Minibinder design against a Thalassococcus polyketide cyclase family protein

The target is a Thalassococcus protein of the polyketide cyclase / dehydrase and lipid transport family, and the sequence used may be a single domain of it. The site is a helical stretch together with neighbouring strand and loop residues.

Target sequence: MEITAQEDIEGSLEQVFDGLSNFEQFERAILRRGVDVRRIDEVDEPTVGMRWASEFRYRGKTRQAEITLTRFDRPNAMQFQSTSAGLTVITDLECLSLSRSRTRVSITCTLKPKTLSARILVQSIKLARSSVQRKFRARASDFAREFEKKLKTG

Starting binder, 93 residues: MSVEEILEELKKSDSPLLKIEYKAEKSLYDEIKKKLKEGKLGEESNESAPQFFAFAQDILEKIDASKNKEEYALFERAILLFIKYVDDVFFNN

Here is the predicted structure of the unmutated complex.
């Protein structure tokens, strides 16, 4: 099952991709929103095998995830694998140059359940797909507009 | 094994949890069959199918597989067959 979003961003391909791969800025932004995230390796530059541990609250319970950068093809694409309990999520991010100053960012989340409980959860998501997709795309749009502002200021 | 056959096995179970699961699963199955025959499947967005799977999560949390392996195995088989049935009906055309 896939959930997708696409946003066009004012910026060159390299500018947009490099801003999206500034993971320290994302870590700080996530922390400010109340989601605990931390690196569990110490590499200095984006490289396959970078890993994060995250804790967050969802429906009254503390949930844990581990995120791994599994593909890094600058300036075109990156891929993350996230695992939480019995659910694996593959996140593909692709950047495509539309012009010298415009870049299209496509995000695909592929849900792969590994346990019975995760299969039941994914079935619920499938049956509510249009609502889930709408919310995901709204959040991607909000992020894209904030991200665009940050690129212009600095 | 078909969804109809697994529903009969749920019905025959002595497990209170599986009897509850049977009633919920049978109710949704009958609703889907009726809507298919009437050509109304997907007409109303207020569907009982998401509510059923949320309920199934609650049942799964109550099943103690370490104490009753047969109860867990029958529940698992029933849910997986029903997930496939729902997929075939709603998404696989």
């Amino acid at each position: 099952m896939e959930i997708t979003a696409q946003e066009d961003i004012e910026g060159s391909l390299e500018q947009v991709f490099d801003g999206l791969s500034n993971f320290e800025q994302f870590e700080r932004a996530i922390l400010r929103r109340g989601v605990d995230v931390r690196r569990i390796d110490e590499v200095d530059e984006p490289t396959v095998g970078m890993r994060w541990a995250s804790e967050f609250r969802y429906r009254g319970k503390t949930r844990q995830a581990e995120i791994t950068l599994t593909r890094f093809d600058r300036p075109n694409a990156m891929q993350f694998q996230s695992t939480s309990a019995g659910l694996t999520v593959i996140t593909d991010l692709e950047c495509l140059s539309l012009s010298r100053s415009r870049t299209r960012v496509s995000i695909t989340c592929t849900l792969k359940p590994k346990t019975l409980s995760a299969r039941i959860l994914v079935q619920s998501i499938k049956l509510a797909r249009s609502s889930v997709q709408r919310k995901f795309r709204a959040r991607a749009s909000d992020f894209a507009r904030e991200f665009e502002k940050k690129l212009k200021t600095g | 094994m078909s969804v109809e056959e697994i529903l009969e096995e749920l019905k025959k179970s002595d497990s209170p949890l599986l009897k509850i699961e049977y009633k919920a699963e049978k109710s949704l199955y009958d609703e889907i069959k009726k809507k298919l025959k009437e050509g109304k499947l997907g007409e109303e967005s207020n569907e009982s199918a998401p509510q059923f799977f949320a309920f199934a999560q609650d049942i799964l949390e109550k099943i103690d597989a370490s104490k009753n392996k047969e109860e867990y195995a029958l529940f698992e088989r029933a849910i997986l067959l029903f997930i496939k049935y729902v997929d075939d009906v709603f998404f696989n055309n």

The target's helical stretch mixes nonpolar residues (L116, I120, L121, L127, A128) with polar and charged ones (S117, R119, Q123, S124, K126). Beside it lie the target's R59, in a loop, and K61 and R63, on a strand. The binder faces the site with helices 3 and 4.

All structures and shifts in binding described here are predictions of a computational model, not experimental observations. Each round alters the baseline, meaning the best design so far, and is compared with it. Residues below belong to the binder unless marked as the target's.

Round 1. A56→Y and D87→E are applied to the starting binder, and predicted affinity falls sharply. In the baseline, A56 rests against target I120, while D87 hydrogen-bonds to target Q123 and forms a salt bridge with target K126. The variant cannot be placed reliably, so its contacts are unknown. Tyrosine may be too large for the space alanine occupies, or the longer glutamate may miss its polar partners. Neither change is kept.

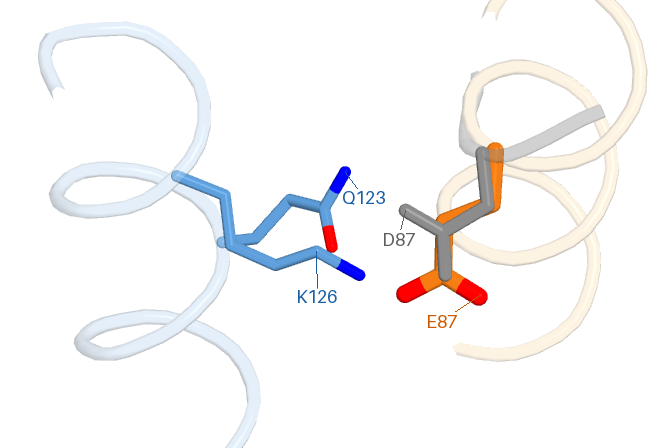
D87→E with the variant laid onto the baseline pose, showing the old side chain in gray, the new one in orange, and target Q123 and K126 in blue. These views use one predicted model apiece and draw its polar contacts as dashes; the discussion ignores those that don't recur across predictions.

Round 2. The pair P50→A and V86→L is predicted to be tolerated, with no clear gain. Both original residues touch target L127. A50 lies against target S124 instead, and L86 has no lasting contact. Elsewhere, N46 gains a hydrogen bond to the backbone of target L127, F53 reaches target S124 and F75 reaches target I120, while I83 leaves target R119. The gains and losses may cancel, and the baseline stays.

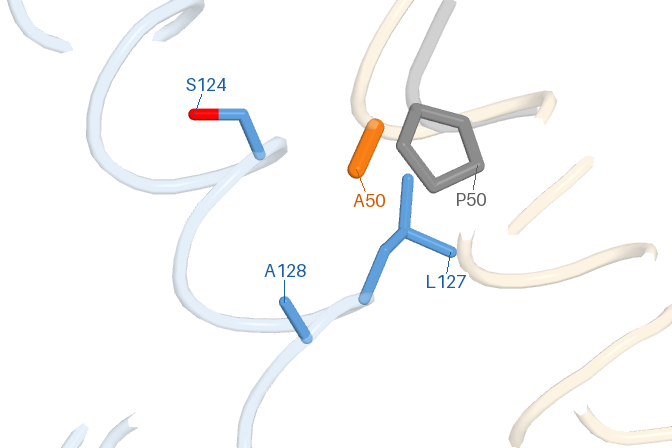
P50→A beside target S124, L127 and A128.

Round 3. F53→I, in helix 3, is disfavored by the calculation. The phenylalanine ring spans target I120, Q123 and L127, whereas isoleucine reaches only I120. The binder also shifts, losing the packing of A49 against target L127, Q57 against target S117 and I83 against target R119. A broad ring probably bridges successive turns of the target helix better than a short, branched side chain. F53 is retained.

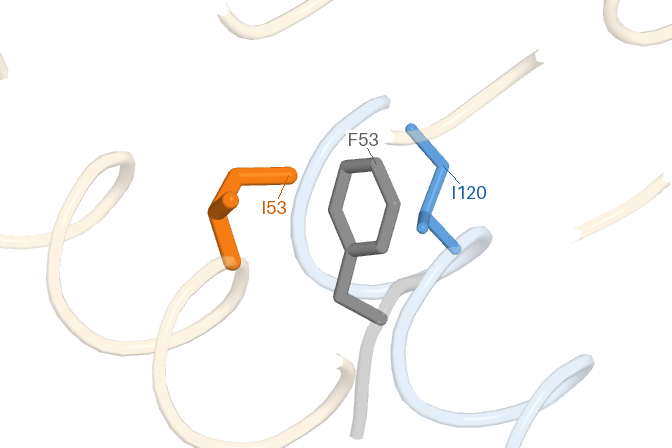
F53→I next to target I120, with the old binder laid onto the new pose.

Round 4. Combining P50→R with F75→W is predicted to be severely damaging. P50 and F75 meet target L127 and L116, respectively, at opposite ends of the helical stretch, and no dependable bound arrangement emerges once they are replaced. A long, charged side chain beside a leucine could be responsible, as could crowding by the larger tryptophan ring. Both changes are dropped.

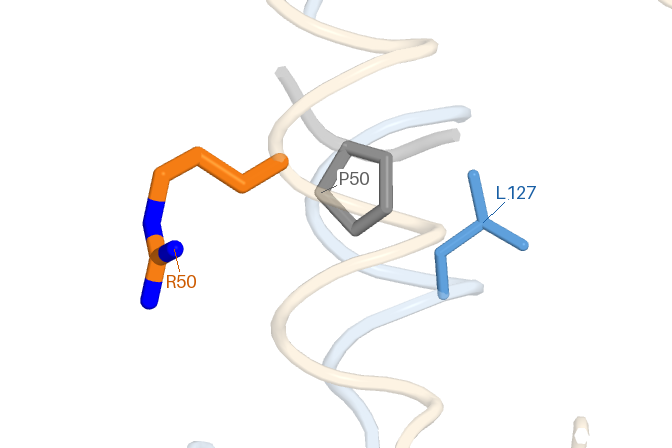
P50→R near target L127, with the variant laid onto the baseline pose.

Round 5. With Q57→L in helix 3 and L80→M in helix 4, predicted affinity rises. Q57 hydrogen-bonds to the side chain and backbone of target S117. Leucine gives up those bonds, but still lies against target S117 and I120 and adds L121. M80 keeps the contact with target L116 and extends to target R119, which I83 loses. In addition, P50 gains a backbone hydrogen bond to target S124 and touches target A128, and F53 meets target S124. Wider nonpolar coverage is a plausible cause, though neither change can be credited alone. Both enter the baseline.

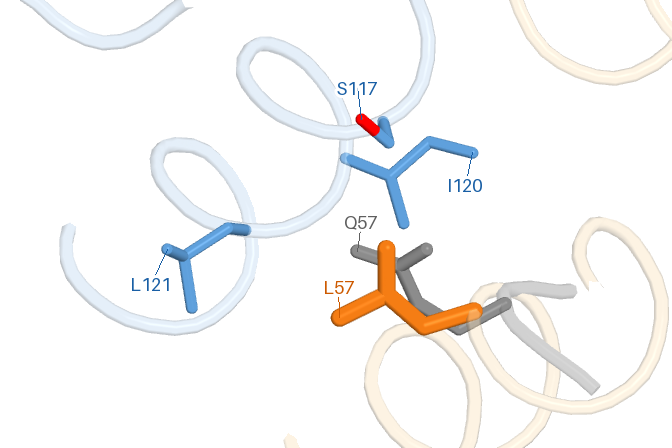
Q57→L among target S117, I120 and L121.

Round 6. F53→L together with L57→F is strongly disfavored by the calculation. These positions lie a helical turn apart and share target I120, with F53 also covering target Q123, S124 and L127, and L57 covering target S117 and L121. The variant yields no trustworthy pose. Since the swap leaves the composition unchanged, the result suggests that the position of the ring matters more than overall hydrophobicity. The baseline stands.

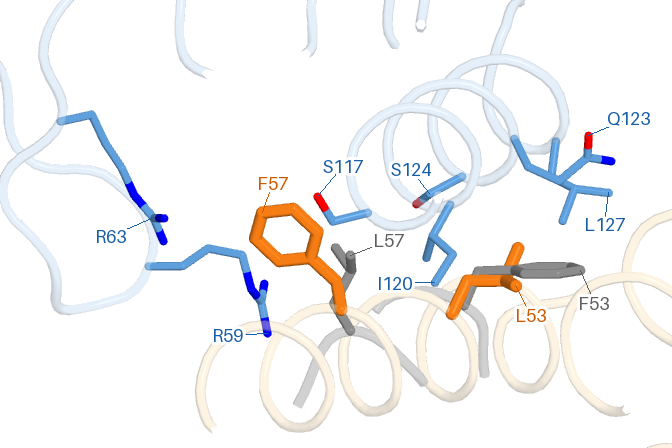
F53→L and L57→F with target R59, R63, S117, I120, Q123, S124 and L127.

Round 7. P50→S, in helix 3, is predicted to be advantageous. Proline already makes a backbone hydrogen bond to target S124 and touches target L127 and A128. Serine keeps that bond and the L127 contact, and adds hydrogen bonds to both the side chain and backbone of target S124. Its contact with target A128 lapses, as does that of I83 with target I120. A small hydroxyl group seems well matched to this polar spot among nonpolar residues. S50 is carried forward.

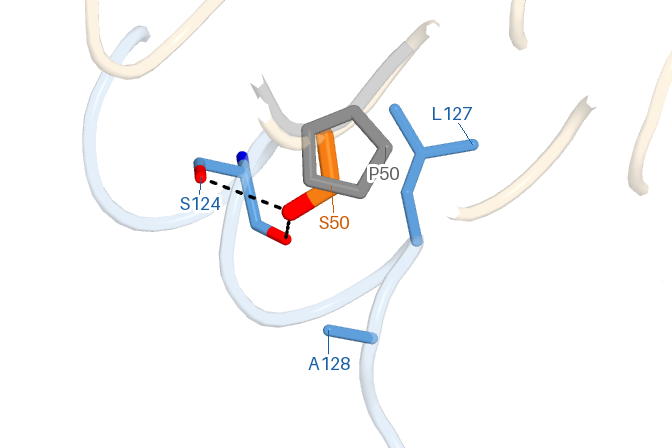
P50→S alongside target S124, L127 and A128.

Round 8. After A49→V, predicted affinity falls. Alanine and valine both touch target L127, and N46 gains a contact with it too, so the contacts do not explain the loss. One possibility is that valine, which branches close to the backbone, suits helix 3 less well than alanine. A49 remains.

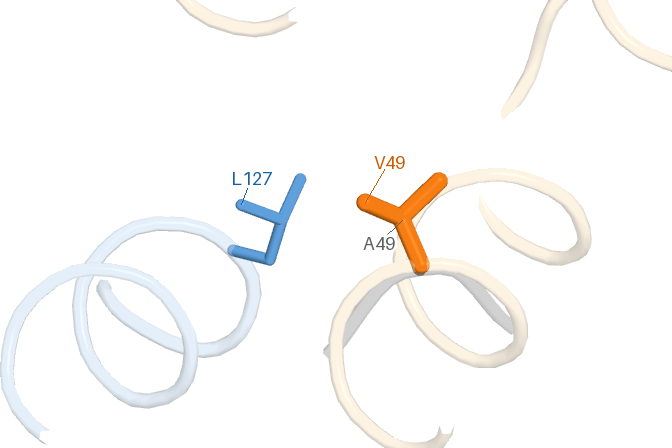
A49→V against target L127.

Round 9. A49→Y is paired with F53→L, and predicted affinity falls steeply. Y49 keeps alanine's contact with target L127 and adds packing and a hydrogen bond with target Q123. L53 still meets target I120, Q123 and S124, but no longer reaches L127. Although N46 now touches target L127, S50 loses its hydrogen bonds to target S124. The new bond apparently cannot make up for these losses, which either change might cause. The pair is discarded.

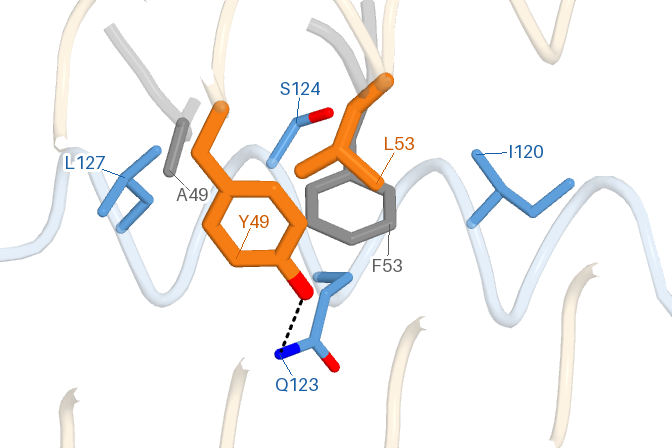
F53→L and A49→Y facing target I120, Q123, S124 and L127.

Round 10. Making N46→P and Y72→S together is predicted to be highly damaging. Position 46 only grazes target L127 before and after. In helix 4, Y72 leans on target L116, while the much smaller serine has no stable partner. The hydrogen bonds between S50 and target S124 also disappear. Proline may disturb helix 3 a turn before S50, and uncovering target L116 may carry its own cost. The baseline is unchanged.

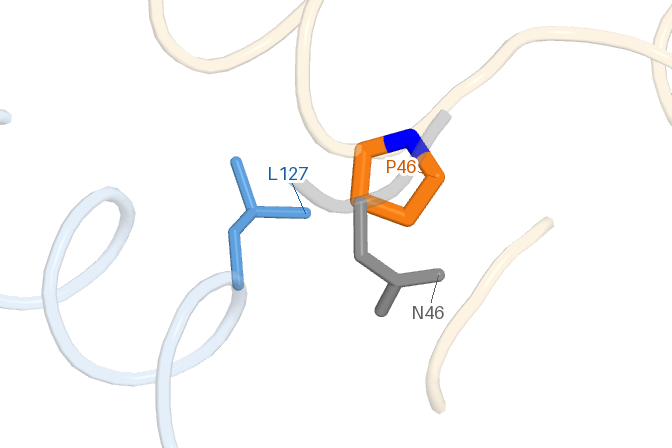
N46→P near target L127.

Round 11. S50→T with F91→I is disfavored by the calculation. Threonine also has a hydroxyl group, yet it loses serine's hydrogen bonds and only brushes target S124 and L127, perhaps because its extra methyl group prevents a close approach. F91 covers target K126 and L127, but I91 keeps only K126. F53 also parts from target S124, and E61 loses a salt bridge with target R63. The cost cannot be divided between the changes, and neither is adopted.

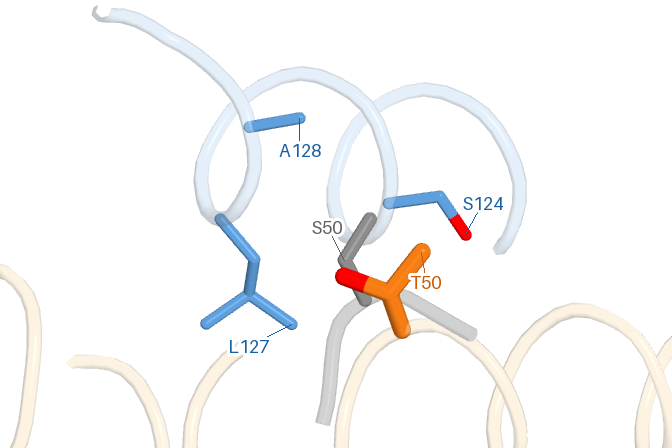
S50→T with target S124, L127 and A128.

Round 12. When A49→R and D58→E are introduced, predicted affinity falls. Arginine touches target L127 just as alanine does. D58 forms a salt bridge with target R59, whereas E58 holds no persistent contact despite its identical charge, which suggests that length matters to this pairing. L57 also loses target R59 and F90 loses target L127, while N46 gains target L127 and I83 gains target I120. Either change could underlie the decline, and the baseline keeps A49 and D58.

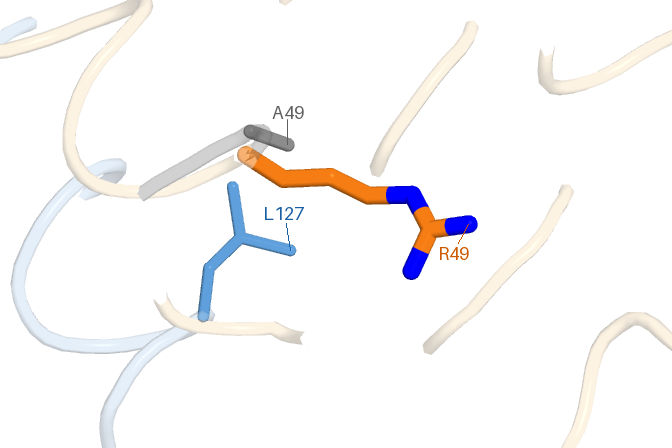
A49→R beside target L127.

Round 13. F91→Y, near the end of helix 4, leaves predicted affinity essentially level. The ring still lies over target K126 and L127, and the added hydroxyl hydrogen-bonds to the backbone of target K126. Such a bond may gain little if it merely replaces one with water. The baseline keeps F91.

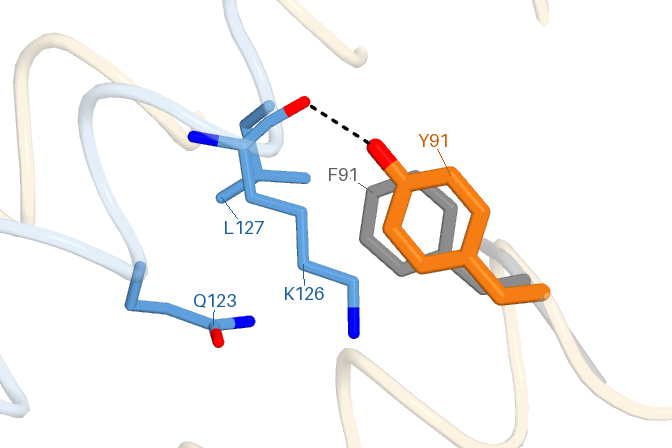
F91→Y with target Q123, K126 and L127.

Round 14. E61→Y and E76→F, made together, are heavily disfavored by the calculation. In the baseline, E61 forms salt bridges with target R59, K61 and R63, and E76 lies against target L116. No reliable complex is obtained for the variant. Removing a negative charge from this basic cluster is a likely cost, although a bulky ring at position 76 may contribute. Both glutamates stay.

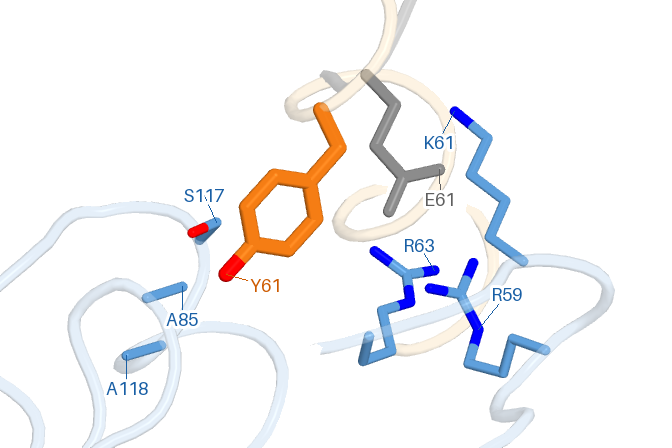
E61→Y with the variant laid onto the baseline pose, near target R59, K61, R63, A85, S117 and A118.

Round 15. N46→K and A54→L, both in helix 3, are favored by the calculation. Lysine, like asparagine, makes only glancing contact with target L127. L54 preserves alanine's backbone hydrogen bond to target R59 and adds packing against target R59 and S124, while I83 regains target I120. The contacts suggest that leucine fills space between the target's loop and helix, but it is not tested apart from K46. Both changes join the baseline.

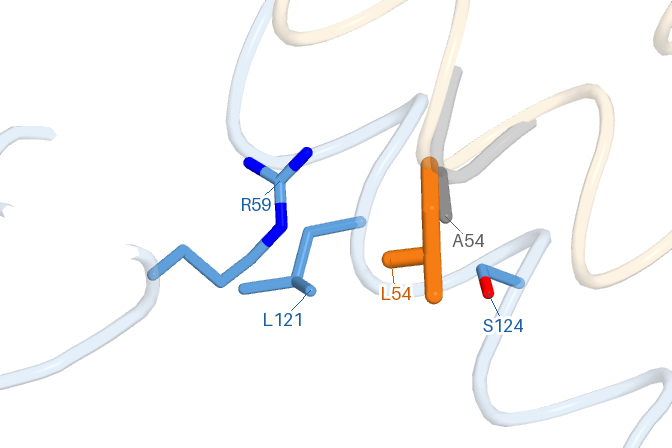
A54→L among target R59, L121 and S124.

Round 16. L57→Q restores the starting residue and is predicted to be tolerated, with little difference either way. Leucine's packing against target R59, S117, I120 and L121 gives way to hydrogen bonds with the side chain and backbone of target S117, and I83 loses target I120. Polar bonding and nonpolar packing appear to be worth about the same in this setting, a further reason not to credit round 5 to leucine alone. L57 stays.

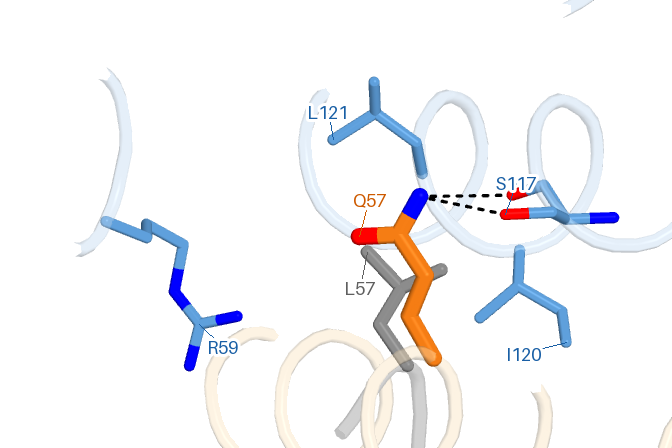
L57→Q with target R59, S117, I120 and L121.

The best design overall is the one from round 15, carrying N46→K, P50→S, A54→L, Q57→L and L80→M. Its predicted affinity is far above that of the starting binder, and its interface is modelled with confidence.

Final binder: MSVEEILEELKKSDSPLLKIEYKAEKSLYDEIKKKLKEGKLGEESKESASQFFLFALDILEKIDASKNKEEYALFERAIMLFIKYVDDVFFNN

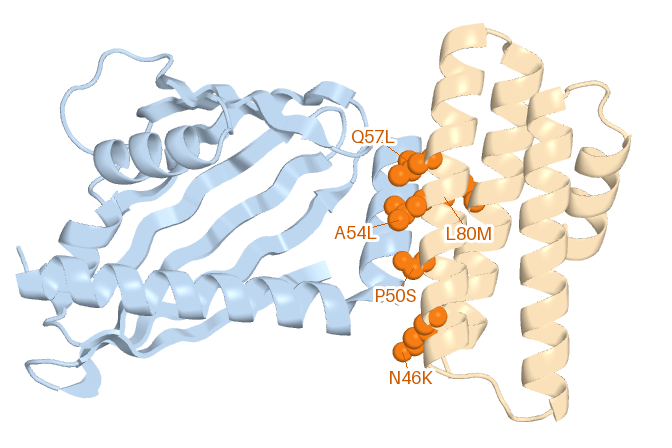
The final complex, with the target in pale blue, the binder in pale orange, and side chains that differ from the start as orange spheres.

The predictions favor a largely nonpolar binder face running along the target helix. L60, Y72, F75, I79 and M80 gather around target L116, while F53, L57, F75, I79 and I83 cover target I120, and A49, F53, V86, F90 and F91 surround target L127. The clearest preferences, each from a single change, are phenylalanine over isoleucine at 53, alanine over valine at 49, and serine over proline at 50, where it bonds to target S124. Leucine at 54 and methionine at 80 are favored as members of pairs. Position 57 accepts leucine or glutamine, and 91 accepts phenylalanine or tyrosine.

Around this face, the favored design sets acidic side chains against the target's basic ones: D58 with target R59, E61 with target K61 and R63, and D87 with target K126. The predictions argue against replacing the ring at 53, enlarging 49, or disturbing the bonds of S50. Less certainly, because the changes come in pairs, they also argue against lengthening the aspartates, removing the charge at 61, shrinking Y72 or F91, placing proline at 46, or putting larger aromatic side chains at 56, 57, 75 or 76.